Substitutions in an antibody Fv directed at an HPt domain

The site on this target, an HPt domain-containing protein from a Spirochaetales bacterium, posed a problem of mixed chemistry. Its helices presented basic, acidic, neutral polar and aliphatic side chains, and an adjoining loop added two tyrosines and an aspartate. A binder had to cover the nonpolar surfaces while finding partners for the charged and polar groups that it shielded from water.

Target sequence: MHAVEEHHRFDKLIRKYYCDQQMIRELLKILVRDLPNSLHELEAGLMETNVAKVRKAAHSLANISGTVLESEILDLARKVEYACASQNLKEAELYLPPLRERVSELCVDAGKFLQVS

Starting Fv: VH: QVQLVQSGAEVKKPGSSVKVSCKASGYTFTETGINWVRQAPGQGLEWMGEIILKVDKIYYNEKFKAKATITADKSTSTAYMELSSLRSEDTAVYYCARDDRQRGPVMDYWGQGTTVTVSS VL: DIQMTQSPSSLSASVGDRVTITCRASQDVGHDLNWYQQKPGKAPKLLIYYGDKLQSGVPSRFSGSGSGTDFTFTISSLQPEDIATYFCQQDDYLPYTFGGGTKVEIK

Folding the sequences together gives this model.
């Protein structure tokens, strides 16, 4: 029961990639490595008041999350990109707490998925 | 301005093959997928398969797996579909369509179509 | 394969009318349903994705709703340029499948 619920998060992703389990495992390995790094770069850009760095990091978050069909993270990352286009780092900063929470949850779930089988 | 431009119409004899091209421009080709969809005269649309360039994987509708071969050339941003052992039933318009892999396999931009006519 | 049943197969309406097209999937496809417009001699054009999301650049008179097996596409005020065949398409389960289309004409 609980193991099935833990794997539910990636069931649609697996179908959208034609039930190619090995390829999905490779995508999730990349995600677990790169998504936290992009979030770190976004945080650093905010501390440096560097709009270009924040925008670049948000773009990376959007690309990675979109590829794995994580629409909530994708939407938040796009909101950061939009805020950066208008030079509004205060607004961009508002999206950081939910981004951090969602990325952390995703990476935990992906890690659990990768440990099984 | 995303654009997919397909090769021109083909008239082919039964038993021959045809290779349709789909040249992409205005976006990063290698971050997307290219789908192939056919439409026989007066009929609906059928999904044939997809090459997902981001992960270098090719997937087929089982109905067309023995008929179609999907490839791509990343250096020219061009996808291809070859149809083998052509029969009159293969007469159709063949479309390429991209997905950006950020919304899953949502086909957001389409080529103009390539008419393949198979007749003796 | 998931069969997509559209109705009606054709309809005729006046400019300004509300037009409604339905699409039924033979299995639950969640929200993974797209709507396309195809004019004669032209490629399909994406209008709606994920059941109810409007594609960029598409007029707001087009909308979609529904989930699971029953989906609805609506043109709130039919315009002359909306004469076309409309197709639904599920992208949840391989192979992706299309509805048979609904031809919309002006009276």
């Amino acid at each position: 029961m609980h193991a099935v619920e833990e794997h539910h998060r990636f069931d649609k992703l697996i179908r959208k990639y034609y039930c190619d389990q090995q390829m999905i495992r490779e995508l999730l390995k990349i995600l677990v490595r790169d998504l936290p790094n992009s979030l770190h770069e976004l945080e650093a850009g905010l501390m440096e008041t560097n709009v270009a760095k924040v925008r670049k990091a948000a773009h990376s978050l959007a690309n990675i999350s979109g590829t794995v069909l994580e629409s909530e993270i994708l939407d938040l990352a796009r909101k950061v990109e939009y805020a950066c286009a208008s030079q509004n780092l205060k607004e961009a900063e508002l999206y950081l707490p939910p981004l951090r929470e969602r990325v952390s949850e995703l990476c935990v779930d992906a890690g659990k998925f990768l440990q099984v089988s | 301005q995303v654009q997919l431009v397909q090769s021109g119409a083909e008239v082919k004899k039964p038993g021959s093959s045809v290779k349709v091209s789909c040249k992409a421009s205005g976006y990063t080709f290698t971050e997307t997928g290219i789908n192939w969809v056919r439409q026989a005269p007066g009929q609906g649309l059928e999904w044939m398969g997809e090459i997902i360039l981001k992960v270098d994987k090719i997937y087929y509708n089982e109905k067309f797996k023995a008929k179609a071969t999907i490839t791509a050339d990343k250096s020219t941003s061009t996808a291809y579909m070859e149809l083998s052992s052509l029969r009159s039933e293969d007469t159709a318009v063949y479309y390429c369509a991209r997905d950006d892999r950020q919304r899953g396999p949502v086909m957001d931009y389409w080529g103009q179509g390539t008419t393949v006519t198979v007749s003796s | 394969d998931i069969q997509m049943t559209q109705s009606p197969s054709s309809l005729s309406a006046s400019v300004g009318d509300r037009v409604t097209i339905t699409c039924r999937a033979s299995q639950d496809v969640g929200h993974d349903l797209n709507w396309y417009q195809q004019k004669p001699g032209k490629a399909p054009k994406l209008l709606i994705y994920y059941g109810d999301k409007l594609q960029s650049g598409v007029p707001s008179r087009f909308s979609g709703s529904g989930s699971g097996t029953d989906f609805t596409f609506t043109i709130s005020s039919l315009q002359p340029e909306d004469i076309a065949t409309y197709f639904c398409q599920q992208d949840d389960y391989l192979p992706y499948t299309f509805g048979g289309g609904t031809k919309v004409e002006i009276k």

All structures and outcomes below were predicted by computation, and none was checked by experiment. Binder residues carry the prefix H: (heavy chain) or L: (light chain), and target residues carry none. Numbering is sequential along each chain and follows no antibody scheme. Each variant was made from and compared with the baseline, meaning the best design up to that point.

1. Following H:P105S in CDR-H3, the Fv was predicted to bind more tightly than the starting design. H:Pro105 had rested against Lys16, whereas the serine formed a hydrogen bond to it. The pose also shifted, and H:Glu31 gained hydrogen bonds to His59 and Asn63. H:Trp47 and H:Glu50 lost contact with Tyr18, as did H:Lys54 with Thr67. Removing the proline ring may have let the loop settle differently, so the gain could not be assigned to the serine hydroxyl. This variant became the baseline.

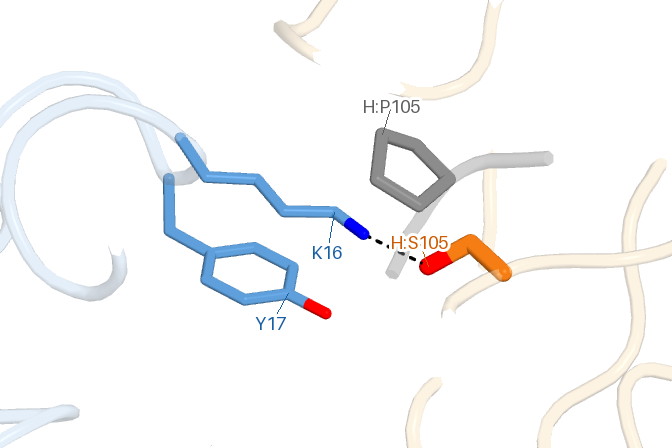
H:P105S beside Lys16 and Tyr17, with the old side chain in gray, the new one in orange and target residues in blue. These views use one predicted model apiece and draw its polar contacts as dashes; the description keeps to bonds found in a majority of the models.

2. Versus the baseline, H:V55L with H:Y59N, both in CDR-H2, was predicted to bind much worse. H:Val55 had lain against Met23 and Leu27. H:Tyr59 had contacted Tyr17, Tyr18, Asp20 and Met23, with a hydrogen bond to Asp20. Asparagine was probably too small to span that surface, and leucine may have fitted poorly, but no reliable complex was obtained and the two effects could not be separated. Neither was kept.

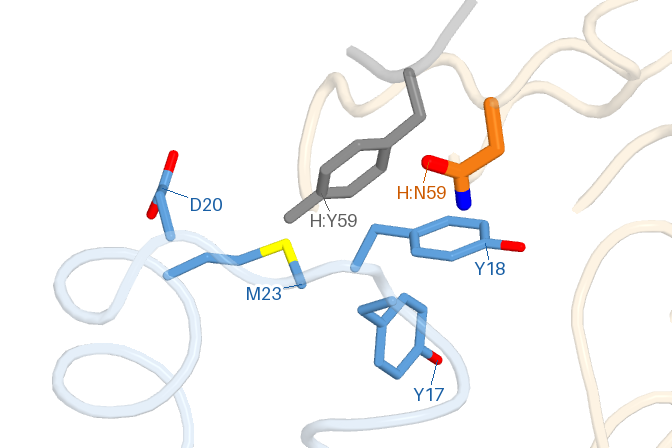
H:Y59N shown with Tyr17, Tyr18, Asp20 and Met23.

3. Next to the baseline, the variant carrying H:R101K and H:G104P in CDR-H3 had far weaker predicted binding. H:Arg101 had made a hydrogen bond to Tyr17 and a backbone-to-backbone one with Thr67, while H:Gly104 only grazed Lys16 and Leu69. The variant could not be placed on the target with confidence. Replacing flexible glycine with proline may have distorted the loop, although the lysine could also have contributed. The pair was discarded.

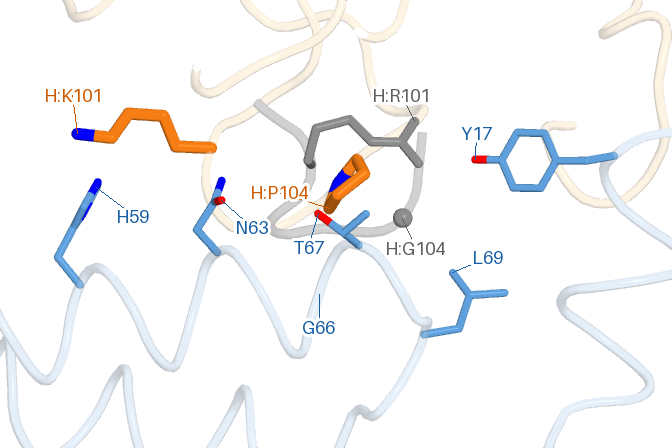
H:R101K and H:G104P overlaid on the earlier pose, near Tyr17, Asn63, Thr67 and Leu69.

4. With H:V55A swapped in, the Fv ended up a weaker binder in the model. Valine had packed against Met23 and Leu27, but alanine scarcely reached them. The loss of two methyl groups presumably left this hydrophobic patch poorly covered. Valine was retained.

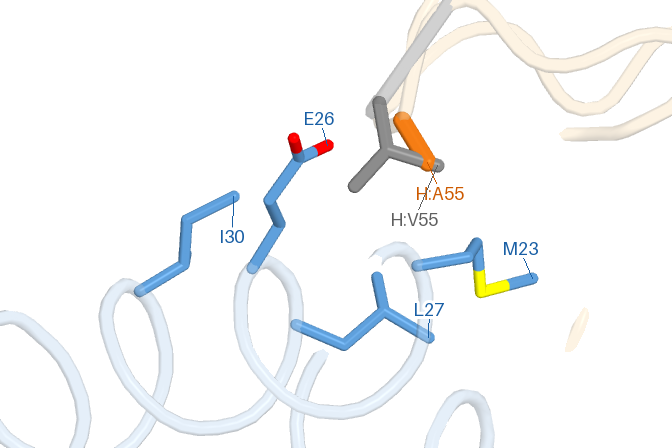
H:V55A with Met23, Glu26, Leu27 and Ile30.

5. Following L:Y96T in CDR-L3, the Fv was expected to bind less tightly. The tyrosine had lain against Lys16, and threonine made no lasting contact with the target. Elsewhere, H:Lys54 lost its hydrogen bond to Asn63, and H:Tyr59 and H:Tyr60 lost contacts with Tyr18. New interactions with Lys12, Tyr17 and Thr67 evidently did not compensate. The ring probably both covered the lysine side chain and supported the surrounding interface, and it was kept.

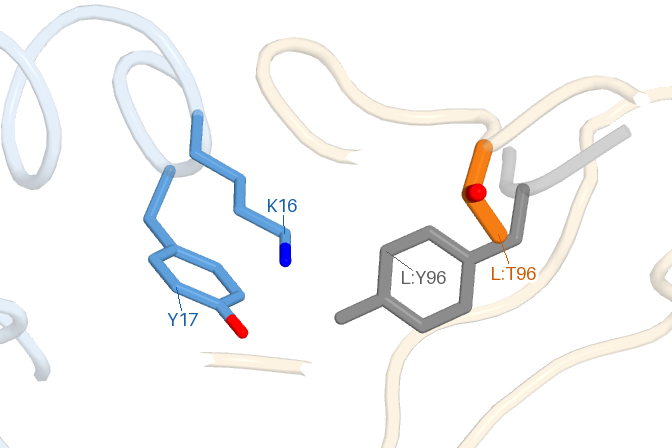
L:Y96T next to Lys16 and Tyr17.

6. Versus the baseline, H:Q102S in CDR-H3 combined with L:Y93S in CDR-L3 bound better in the prediction. H:Gln102 had packed against Ala62, whereas H:Ser102 formed a hydrogen bond to Arg78 through its backbone. L:Tyr93 had touched Arg15 and Lys16, and L:Ser93 kept only the Lys16 contact. L:Asp92 also lost a salt bridge to Lys12. Smaller side chains may have eased the approach of the loops, but the contacts did not clearly explain the gain, and neither substitution was isolated. Both entered the baseline.

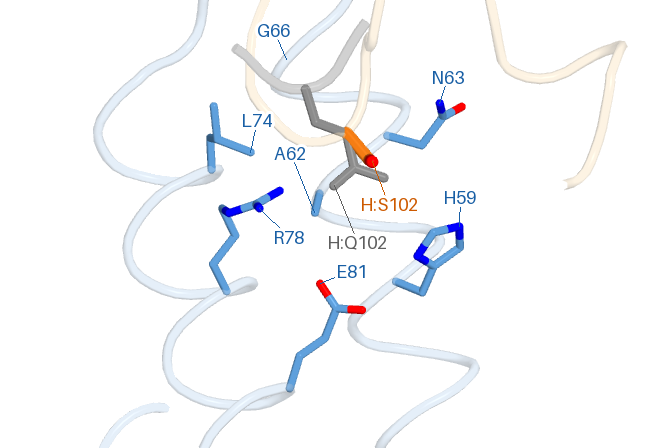
H:Q102S amid Ala62, Asn63, Gly66 and Arg78.

7. Next to the baseline, the H:S105P variant was computed to bind the target much worse. The restored proline gave up the hydrogen bond to Lys16 and lay against Leu69 instead, and L:Pro95 lost contact with Tyr18. Together with variant 1, this suggested that proline, with its restricted backbone and missing amide hydrogen, suited this part of CDR-H3 poorly. Serine remained in the baseline.

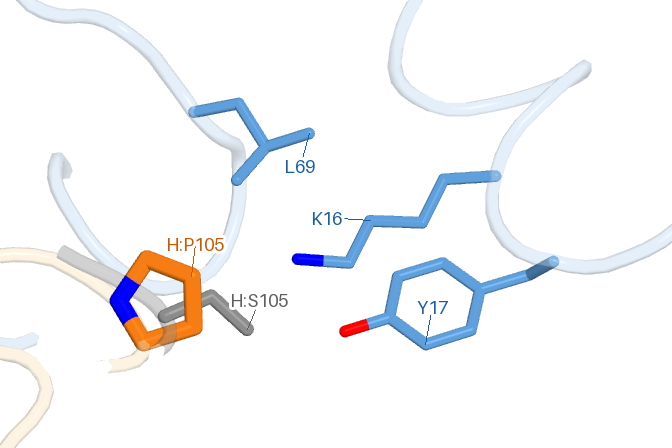
H:S105P with Lys16, Tyr17 and Leu69.

8. Swapping in H:R101Y produced a stronger predicted binder. The arginine had contacted Thr67 and formed a hydrogen bond to Tyr17. Tyrosine kept only the packing against Thr67, and H:Arg103 lost its contact with Arg78. Added contacts therefore did not account for the result. A neutral ring may have been less costly to bury than a cation on a surface that already carried several positive charges. The substitution was carried forward.

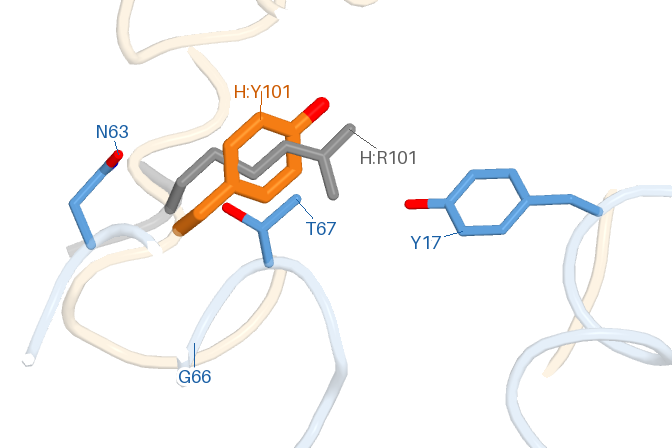
H:R101Y with Tyr17, Asn63, Gly66 and Thr67.

9. Following L:D52S in CDR-L2, the Fv was predicted to bind about as tightly as the baseline. Neither aspartate nor serine made a persistent contact with the target, so the charge at this position appeared to matter little. The baseline was left unchanged.

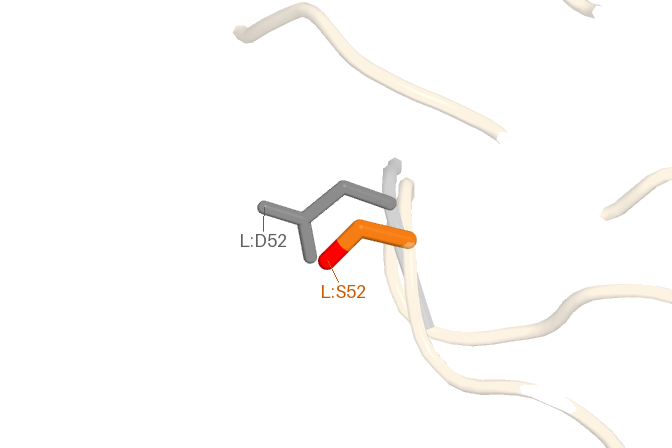
L:D52S, with no target residue near enough to be drawn.

10. Versus the baseline, H:S105A together with L:S93E was modelled as binding better. L:Glu93 preserved the packing against Lys16 and added a salt bridge to Arg15, a natural partner for a carboxylate. H:Ala105 lost the serine's hydrogen bond to Lys16 and had no stable target contact. In addition, L:Lys53 gained a salt bridge to Asp75, H:Ser102 packed against Asn63, and H:Arg103 returned to Arg78. The glutamate was a plausible source of the gain but was not tested alone. The result also suggested that avoiding proline at H:105 mattered more than supplying a hydroxyl. Both substitutions were adopted.

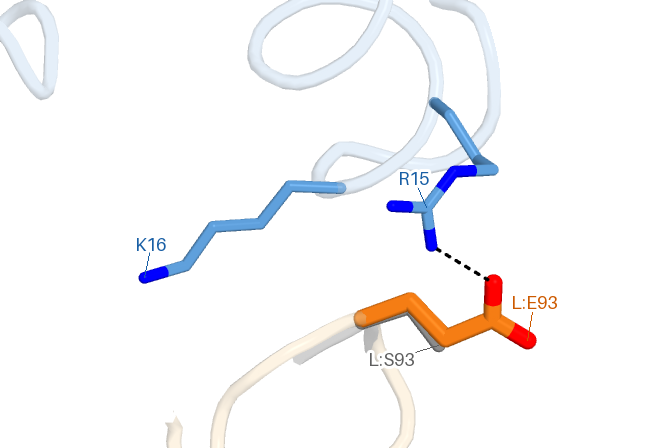
L:S93E beside Arg15 and Lys16.

11. Next to the baseline, the L:P95Y variant in CDR-L3 bound worse in the calculations. Proline and tyrosine both packed against Tyr18, but H:Tyr59 lost its own contact with that residue, and the salt bridge from L:Lys53 to Asp75 disappeared. The larger ring may have displaced its neighbours, or the proline may have been holding the loop in a useful shape. L:Pro95 stayed.

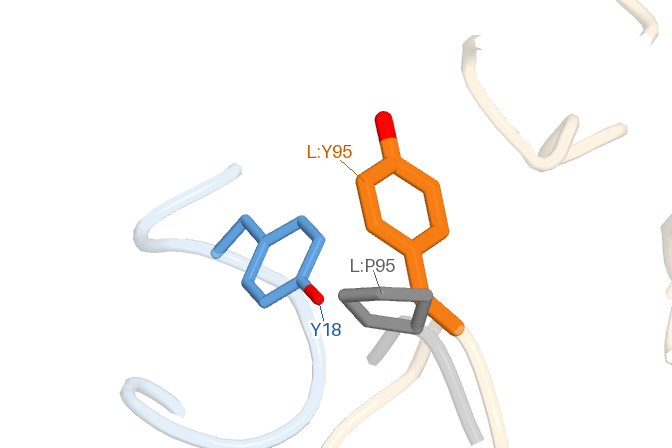
L:P95Y alongside Tyr18.

12. With L:D32T in CDR-L1 and L:L94W in CDR-L3 swapped in, the Fv ended up a far weaker predicted binder. L:Asp32 had formed a salt bridge to Lys12. L:Leu94 had packed against Tyr17 and Tyr18, with a hydrogen bond between its backbone and that of Lys16. Threonine removed the charge and tryptophan may have been too bulky, but the variant yielded no trustworthy pose in which to examine either explanation. Neither was carried forward.

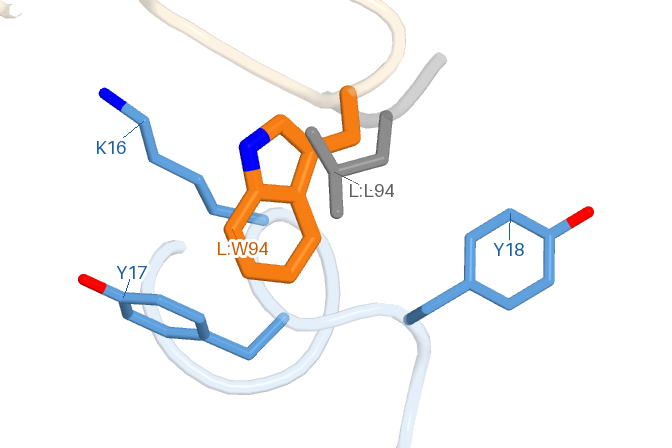
L:L94W with Lys16, Tyr17 and Tyr18.

13. Following H:V55I and H:Y101R, the Fv was expected to bind far less tightly. In the baseline, H:Val55 had packed against Met23 and Leu27, and H:Tyr101 against Thr67. The arrangement of the new complex was too uncertain to assign contacts. Restoring arginine reversed the favorable substitution of variant 8 and probably contributed, leaving the effect of isoleucine unresolved. The baseline stood.

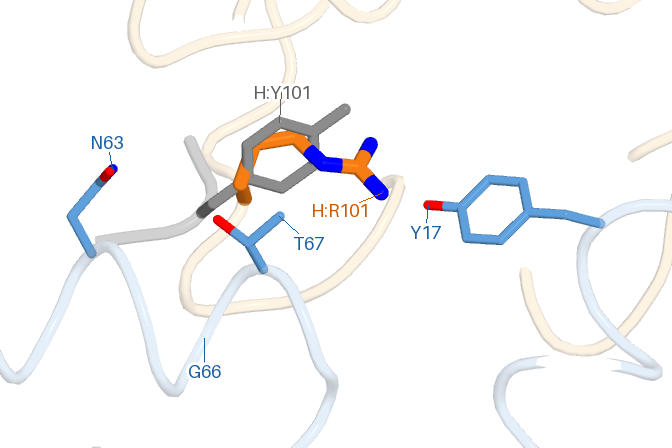
H:Y101R superposed on the earlier pose, near Tyr17, Asn63, Gly66 and Thr67.

14. Versus the baseline, H:S102Y with L:L94P was predicted to bind much worse. H:Ser102 had by then been packing against Asn63 and forming a hydrogen bond to it, whereas tyrosine lay against Leu74. L:Pro94 touched Arg15, Lys16 and Tyr18 but lost the leucine's Tyr17 contact and its backbone hydrogen bond to Lys16, consistent with proline's lack of an amide hydrogen. H:Glu50 and H:Asp99 gained salt bridges to Lys16, while H:Glu31, H:Lys54 and H:Val55 lost contacts with Asn63, Ile30 and Leu27, respectively. The new charge pairs apparently could not offset the disrupted fit, for which either substitution might have been responsible. Both were rejected.

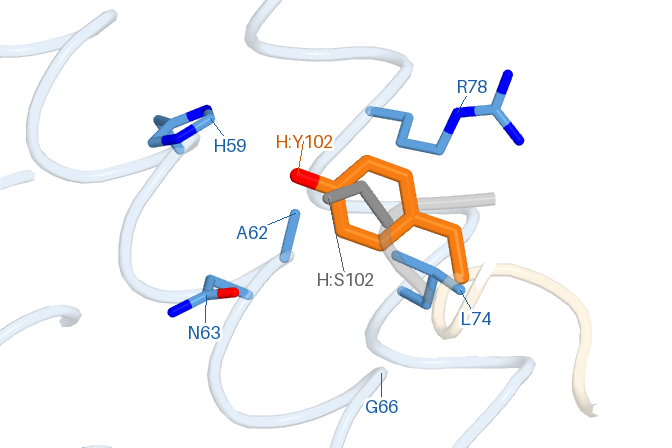
H:S102Y, with the earlier binder superposed on the new pose, near His59, Asn63, Leu74 and Arg78.

Variant 10 was the best design overall. It differed from the start by H:R101Y, H:Q102S, H:P105A and L:Y93E, had a confidently modelled interface, and was predicted to bind far better than the starting Fv.

Final Fv: VH: QVQLVQSGAEVKKPGSSVKVSCKASGYTFTETGINWVRQAPGQGLEWMGEIILKVDKIYYNEKFKAKATITADKSTSTAYMELSSLRSEDTAVYYCARDDYSRGAVMDYWGQGTTVTVSS VL: DIQMTQSPSSLSASVGDRVTITCRASQDVGHDLNWYQQKPGKAPKLLIYYGDKLQSGVPSRFSGSGSGTDFTFTISSLQPEDIATYFCQQDDELPYTFGGGTKVEIK

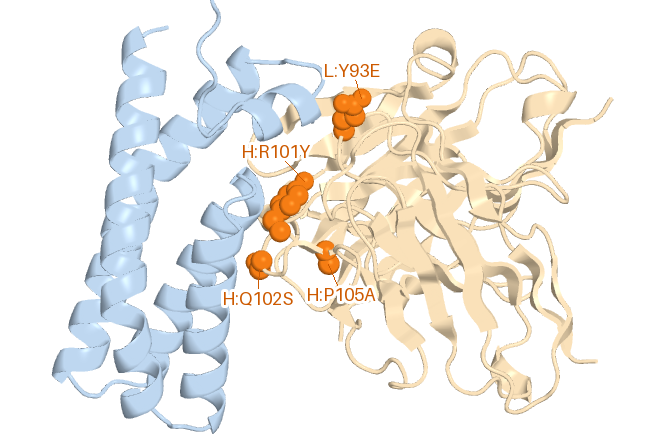
The final complex, with the target in pale blue, the binder in pale orange and side chains that differ from the start as orange spheres.

For this target, the predictions favored acidic light-chain residues facing the basic patch: L:Asp32 at Lys12, L:Glu93 at Arg15, and L:Asp92 at both. Around Lys16, Tyr17 and Tyr18, they favored close nonpolar packing from L:Leu94, L:Pro95, L:Tyr96 and H:Tyr59, supported by backbone hydrogen bonds. Met23 and Leu27 were better covered by valine than by alanine at H:55, and the acidic Asp20 and Asp75 were paired with H:Lys57 and L:Lys53. Near Asn63 and Thr67, the preferred design placed a neutral aromatic ring at H:101 and a small polar residue at H:102, with H:Glu31 and H:Lys54 supplying further hydrogen bonds to Asn63.

The predictions disfavored proline at H:105, where serine or alanine served, as well as arginine at H:101, tyrosine at L:95, and the smaller side chains tried alone at H:55 and L:96. Leucine or isoleucine at H:55, asparagine at H:59, lysine at H:101, tyrosine at H:102, proline at H:104, threonine at L:32, and tryptophan or proline at L:94 appeared only in strongly disfavored pairs, so each warranted caution although its individual effect remained unknown.